# Mutations at the interface between a nanobody and a FeoA-like protein

The starting design is a nanobody (VHH) that sets its three CDR loops and part of its framework against a ferrous iron transporter FeoA-like domain-containing protein from unclassified Candidatus Aminicenantes. Every complex described here is a computed model, and every binding outcome is a prediction rather than a measurement.

Target sequence: MISLLEAPQDKPLRIVAIQGPEGARRRLLSLGLRTGIMVELSSQAPFGGPVLVKDKEKGMCFALGRGIARRIQVDIVDGRK

Starting nanobody sequence: QVKLEESGGGLVQAGRSLRLSCAASEHFSGLPAMGWFRQAPGKERESVAVIAIQIDEKSYADSVKGRFTISRDNAKKTLYLQMNSLKPEDTAVYYCAAISQRNVGKPSWGQGTQVTVSS

Predicted structure:
């Protein structure tokens, strides 16, 4: 597993862990960003700070600060999973 | 496309304050991010302050930390930039920008408002 910040852009990723304080984890959970979902790190939204993460299942995008994104651990999903 | 309209710029003396406003044409719930950018003559446009709307997370350029505050009023669909302790180096055209869920690759920009800080 790797940090979301180190993950390849525009590739399917699965969230495998979210680290950090409970309040931050709860906030992400309320948005549906939880262990097991599929996301992509978007290459299309350089907005001068936060990264843009697309929830592949719902088609919604979220802007996340780099500190929060660093704490999201992902696996790269290949076609065999 | 979201429409953005800035106001509140002007000429002020160094050490004084200004508050910029940006009225948006739609509710912020459809906008993952909004922010303030600035461009001085002969320089590239740079990020000043950005808010990740869904998680209410703010970030600031190092040059403005402790002096500028981004905030918003969801009911008024308005984004603010409070600029305290202004310096001549803050002189620039200030732009409001937003990313929409409908077109995340193309930020929407306002027309800009001039801020001029005299010594």

Residues are numbered sequentially along each chain, not by an antibody scheme. Binder residues Ala33, Phe37, Val50, Ala97, Ile99 and Pro107 surround Phe47, which lies in a target loop. Binder Pro32, Gln54, Gln101 and Val104 meet a target strand at Cys61, while CDR2 extends to the target's helical residues Arg27, Leu31 and Ile68. Each variant carries mutations in the binder and is compared with the parent, the best design so far.

## 1. Ile99→Trp/Gln101→Met

In CDR3, Ile99 rests on target Phe47, and Gln101 hydrogen-bonds to the backbone of target Cys61. The variant is a poorer predicted binder. The pose shifts: Trp99 lies against target Ala45, Pro50 and Leu52, and Met101 only grazes Cys61. The indole may be too large for the space beside Phe47.

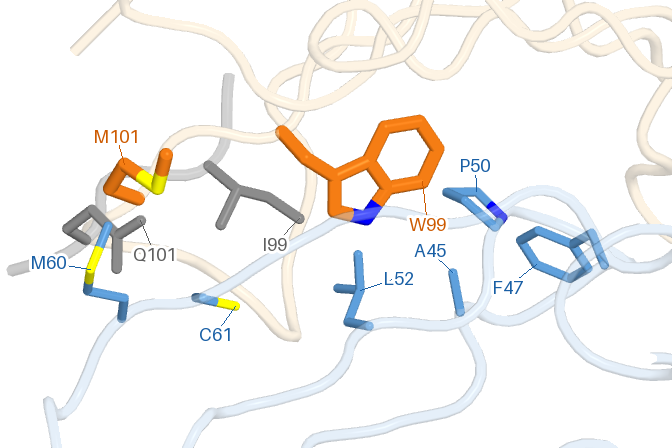
Ile99→Trp/Gln101→Met near target Phe47, Pro50 and Cys61, with old side chains gray, new ones orange and target residues blue. Dashes in these pictures mark polar contacts in a single prediction; a bond that most other predictions lack is treated as absent in the text.

## 2. Ile99→Phe/Gln101→Met

A smaller aromatic now replaces the isoleucine at target Phe47, and methionine again removes the hydrogen bond to target Cys61. Predicted binding is essentially unchanged, and the parent stays. In a shifted pose, Phe99 meets target Ala45 and Pro50. New contacts, such as binder Pro32 with target Ala63, may offset the losses.

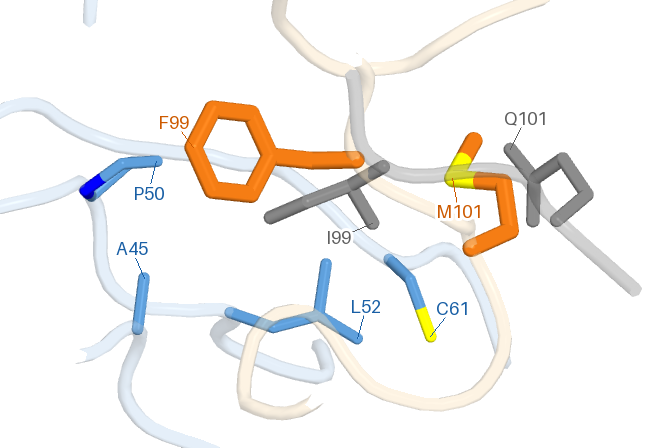
Ile99→Phe/Gln101→Met near target Ala45, Pro50, Leu52 and Cys61, with the old binder laid onto the new pose.

## 3. Ile99→Phe

Ile99, the neighbor of target Phe47, changes alone. This variant underperforms in silico. The pose moves again, Phe99 settles on target Ala45 and Pro50, and binder Ala33 and Val50 lose Phe47. Both earlier variants share these losses, suggesting that an aromatic here distorts the pocket.

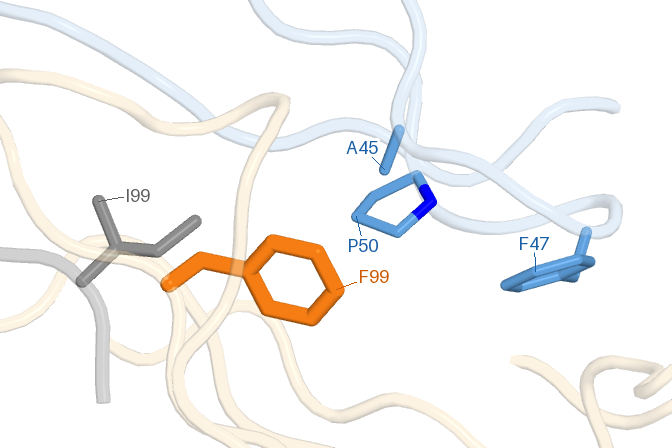
Ile99→Phe with target Ala45, Phe47 and Pro50.

## 4. Glu57→Gly

Glu57 in CDR2 hydrogen-bonds to the backbone of target Gly65 and leans on target Ile68. The modelled interaction gets weaker. Glycine makes no lasting contact, so the cost probably comes from losing this anchor, perhaps along with added loop flexibility.

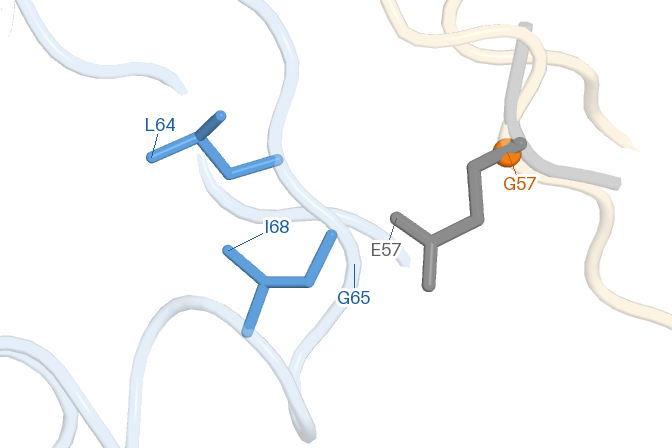
Glu57→Gly with target Leu64, Gly65 and Ile68.

## 5. Ala52→Glu

Ala52 in CDR2 sits against Ala63 of the target strand. The mutation is predicted to diminish binding sharply. No reliable pose emerges, so contacts offer no explanation, but burying a carboxylate against this nonpolar patch would plausibly be costly.

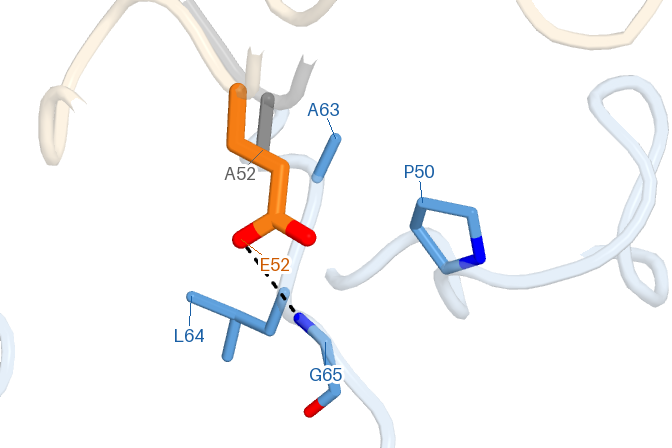
Ala52→Glu with target Pro50, Ala63, Leu64 and Gly65.

## 6. Val50→Ile

Val50 in CDR2 touches target Phe47 and Pro50. The variant is a better predicted binder and becomes the parent. Ile50 keeps the same partners, and its extra carbon probably fills the space between them more snugly.

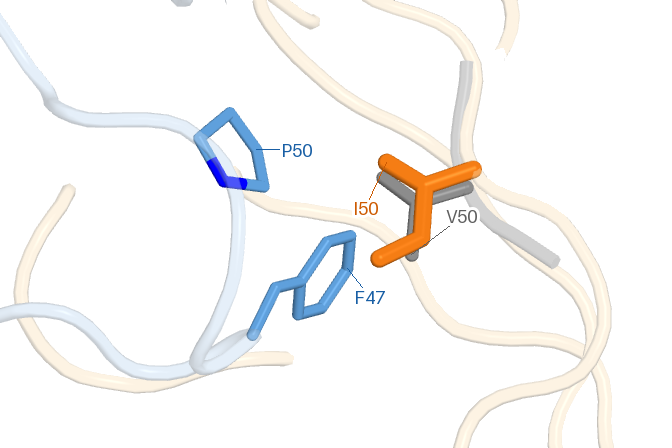
Val50→Ile with target Phe47 and Pro50.

## 7. Gln54→Phe

Gln54 in CDR2 lies against target Leu31 and Phe62 and hydrogen-bonds to the backbone of target Cys61. The change is predicted to diminish binding. Phe54 keeps the nonpolar contacts and adds target Met60, which in this parent apparently does not repay the lost hydrogen bond.

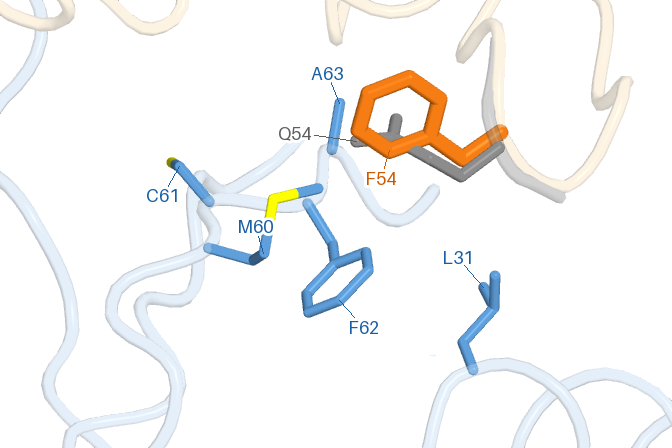
Gln54→Phe with target Leu31, Met60, Cys61 and Phe62.

## 8. Ala52→Met

Ala52, which contacts only target Ala63, gives way to a long, uncharged side chain. The modelled interaction gets stronger, and Met52 is carried forward with Ile50. It spans target Pro50, Ala63 and Leu64. Binder Gln54 gains a hydrogen bond to the Ala63 backbone, although binder Glu57 leaves target Ile68. The contrast with glutamate suggests that this patch welcomes length when it is nonpolar.

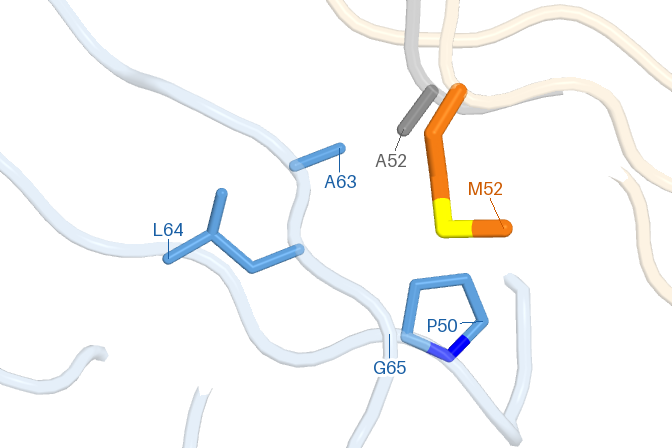
Ala52→Met with target Pro50, Ala63, Leu64 and Gly65.

## 9. Gly105→Glu

Gly105 in CDR3 only brushes target Gln44 and Pro46. The result is a poorer predicted binder. Glu105 contacts Gln44 and forms a salt bridge with target Lys54, but also approaches target Asp10. Charge repulsion, or the loss of glycine's backbone freedom, may outweigh the bridge.

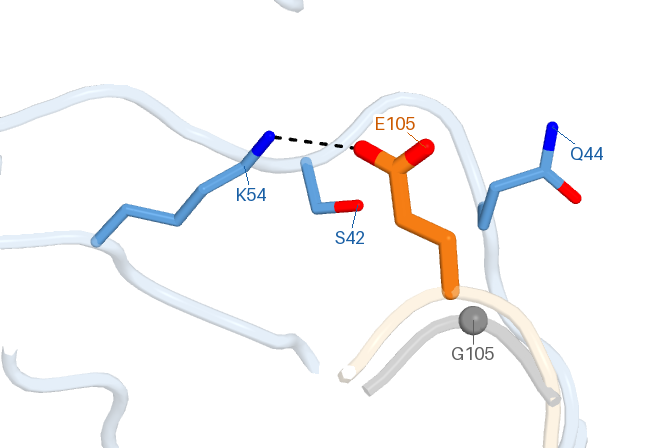
Gly105→Glu with target Ser42, Gln44 and Lys54.

## 10. Pro107→Met

Pro107 in CDR3 lies against target Pro46 and Phe47. The variant underperforms badly in silico. Met107 retains both partners, but binder Ala97 loses Phe47, binder Ile99 loses Pro46, and binder Glu57 loses its bond to target Gly65. Proline's rigidity probably helps hold CDR3 in shape.

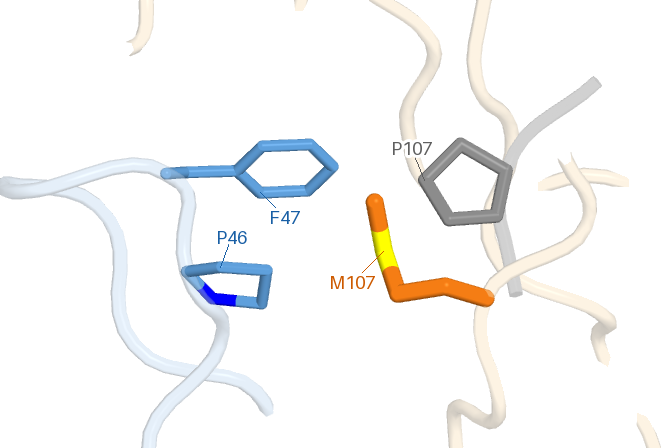
Pro107→Met with target Pro46 and Phe47.

## 11. Ile99→Gln/Pro107→Arg

In the parent, both residues contact target Pro46 and Phe47. The modelled interaction gets much weaker. Gln99 touches target Phe47 and Leu52, and Arg107 hydrogen-bonds to the target backbone at Ala45 and Pro46, but CDR2 loses its bonds to target Ala63 and Gly65. Polar groups may suit this pocket poorly, though the two effects cannot be separated.

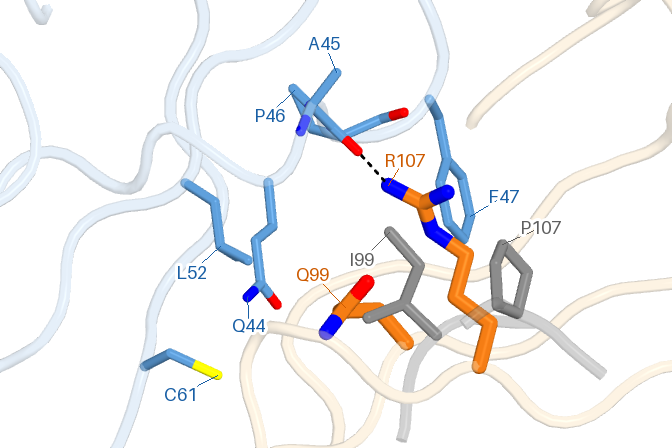
Ile99→Gln/Pro107→Arg with target Ala45, Pro46, Phe47 and Leu52.

## 12. Gln54→Phe/Gly105→Val

Gln54 now hydrogen-bonds to the target backbone at Cys61 and Ala63, while Gly105 skims target Gln44 and Pro46. The pair is predicted to diminish binding greatly. The nanobody cannot be placed with confidence, leaving the cause open. Lost hydrogen bonds and a strained CDR3 could both contribute.

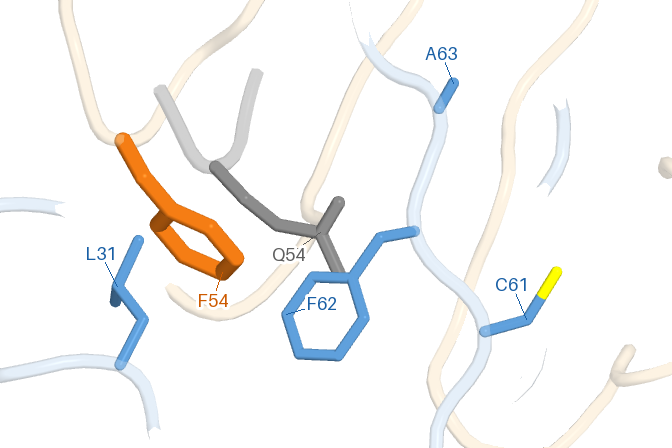
The Gln54→Phe site with target Leu31, Cys61, Phe62 and Ala63.

## 13. Pro32→Phe

Pro32 in CDR1 makes only glancing contact with the target strand from Cys61 to Ala63. This variant is a far poorer predicted binder. Its pose is too uncertain to read contacts from, but the ring may simply be too bulky for the gap.

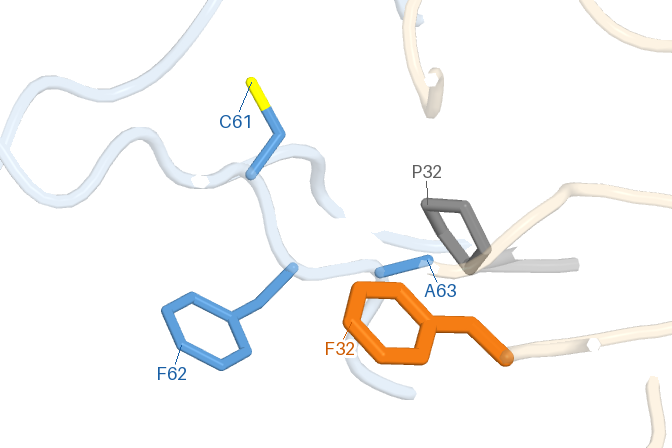
Pro32→Phe with target Cys61, Phe62 and Ala63.

## 14. Met34→Trp

Met34 in CDR1 scarcely reaches target Phe47. In silico, the variant underperforms by a wide margin. Trp34 makes no persistent target contact, and binder Glu57 trades its bond to target Gly65 for a salt bridge with target Arg27. This position usually faces the nanobody core, so the added bulk may disturb the loops from within.

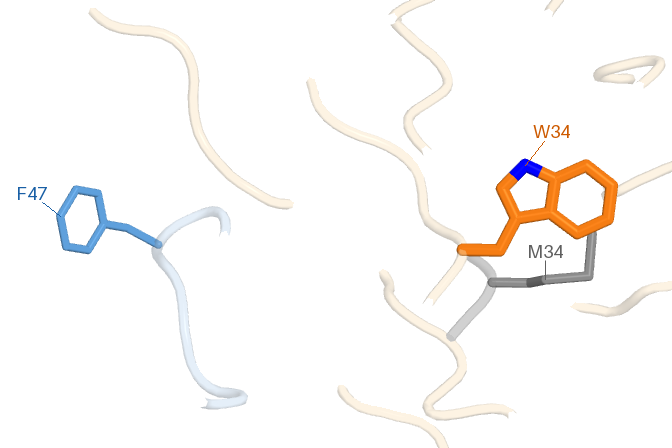
Met34→Trp with target Phe47.

## 15. Pro32→Val/Gln54→Phe

Pro32 sits loosely over the target strand, while Gln54 bonds to that strand's backbone and touches target Leu31 and Phe62. Together the mutations are predicted to boost binding, and both enter the parent. Val32 fits against target Cys61, Phe62 and Ala63, and Phe54 against target Leu31, Met60 and Phe62. Binder Ile55 also gains target Leu28 and Ile68.

Phe54 was unfavorable in variants 7 and 12, so it may depend on valine closing the neighboring gap. Val32 is not tested alone, however, and the gain belongs to the pair.

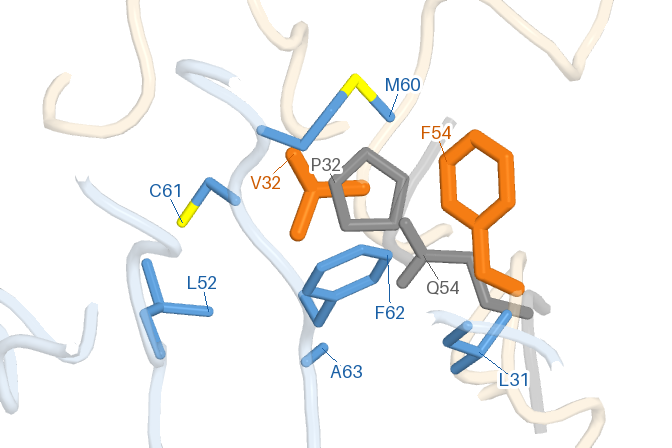
Pro32→Val/Gln54→Phe with target Leu31 and Met60 through Ala63.

## 16. Glu57→Leu/Ala97→Tyr

Glu57 engages target Gly65 and Ile68, and Ala97 in CDR3 lines the pocket for target Phe47. The modelled interaction gets far weaker, and no dependable pose is found. Leucine cannot make the Gly65 hydrogen bond and tyrosine may crowd Phe47, but neither cause is isolated.

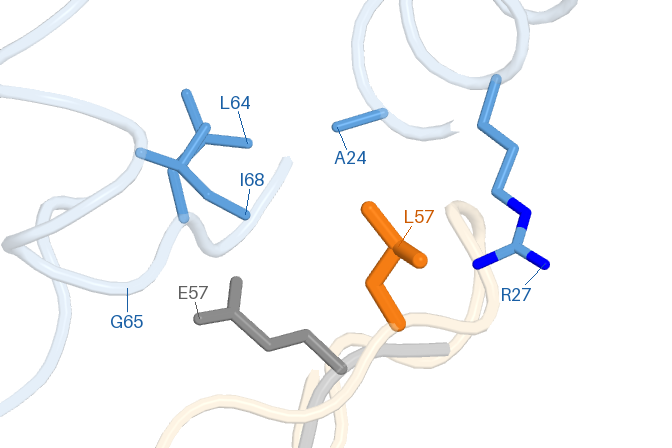
The Glu57→Leu site with target Arg27, Leu64, Gly65 and Ile68.

## 17. Gly35→Trp

Gly35 in CDR1 lies just within reach of target Phe47. The mutation is predicted to diminish binding substantially. Trp35 meets target Ala45, while binder Ala33 and Ile50 lose Phe47 and binder Ile55 loses target Ile68. The indole probably takes up room that Phe47 needs.

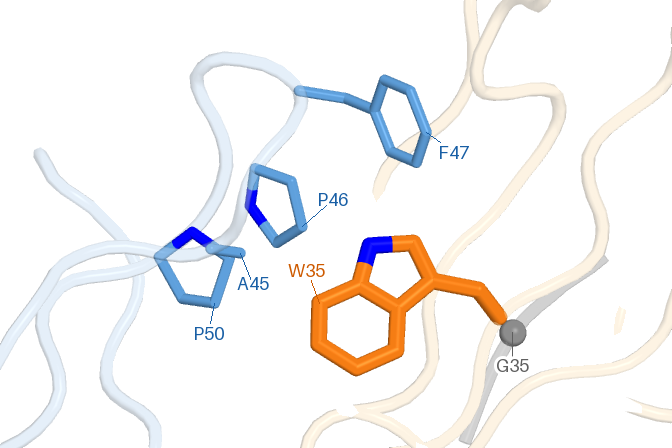
Gly35→Trp with target Ala45, Pro46, Phe47 and Pro50.

## 18. Asp56→Ser

Asp56 in CDR2 has marginal contact with target Arg27. The variant performs about as well as the parent in silico and is not adopted. Ser56 has no stable target partner, suggesting that this side chain contributes little.

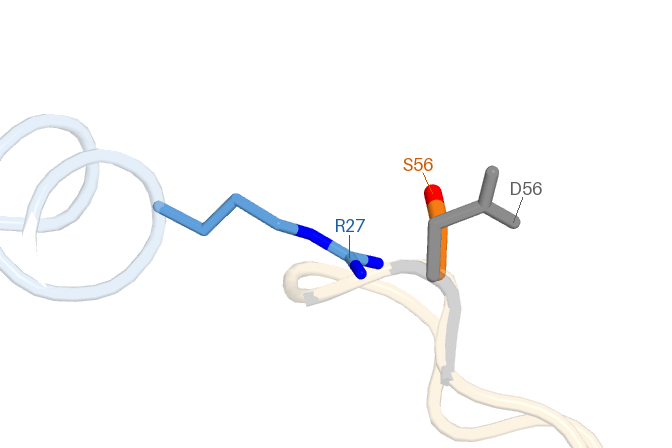
Asp56→Ser with target Arg27.

## 19. Phe54→Arg/Ala98→Gln

Phe54 nestles among target Leu31, Met60 and Phe62, while Ala98 in CDR3 lightly touches target Phe47. The variant is a much poorer predicted binder. Arg54 loses Leu31, Gln98 gains nothing, and binder Glu57 loses its bond to target Gly65. A charge on this hydrophobic patch is a likely cause, although Gln98 may share the blame.

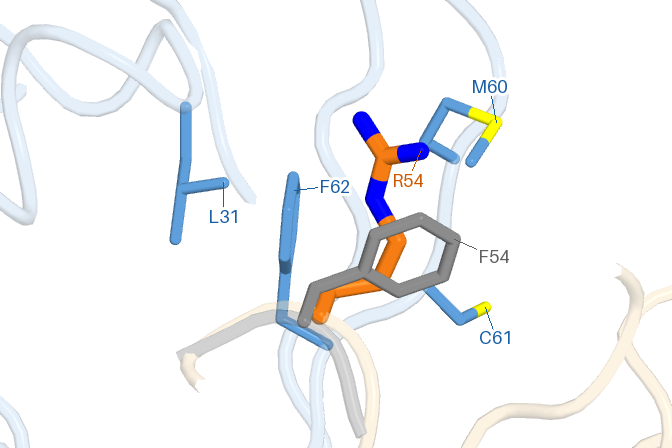
The Phe54→Arg site with target Leu31, Met60, Cys61 and Phe62.

## The final design and what the target favors

The best design is variant 15, which carries Pro32→Val/Val50→Ile/Ala52→Met/Gln54→Phe. It far outperforms the starting design in silico, and its interface is modelled with confidence.

Final nanobody sequence: QVKLEESGGGLVQAGRSLRLSCAASEHFSGLVAMGWFRQAPGKERESVAIIMIFIDEKSYADSVKGRFTISRDNAKKTLYLQMNSLKPEDTAVYYCAAISQRNVGKPSWGQGTQVTVSS

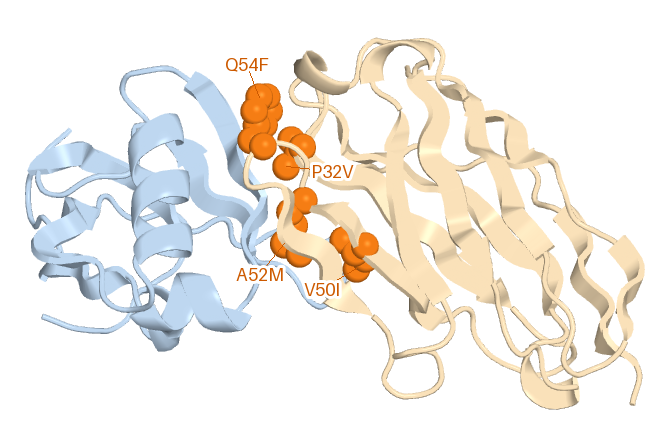
The final complex, with the target pale blue, the binder pale orange and the side chains that differ from the start as orange spheres.

The predictions favor a close-fitting nonpolar pocket around target Phe47, lined by binder Ala33, Phe37, Ile50, Ala97, Ile99 and Pro107. The pocket accepts a small increase in size at position 50, but does best with glycine at 35, an aliphatic residue at 99 and proline at 107.

Across target Met60 to Leu64 and the adjacent helices, they favor broader hydrophobic cover from the binder: flexible methionine at 52, compact valine at 32 paired with phenylalanine at 54, and isoleucine at 55. Hydrogen bonds flank this patch, from binder Glu57 and Gln101 to the target backbone at Gly65 and Cys61, and from the binder Ile55 backbone to target Arg27. The Glu57 bond is lost in several of the poorest predicted binders and appears worth preserving.

The models disfavor large aromatics at binder positions 32, 34 and 35 and glutamate at 52 or 105. Paired mutations also cast doubt on arginine at 54 and tyrosine at 97. A new salt bridge or hydrogen bond does not by itself improve predicted binding here: the gains come with nonpolar side chains sized to the available space.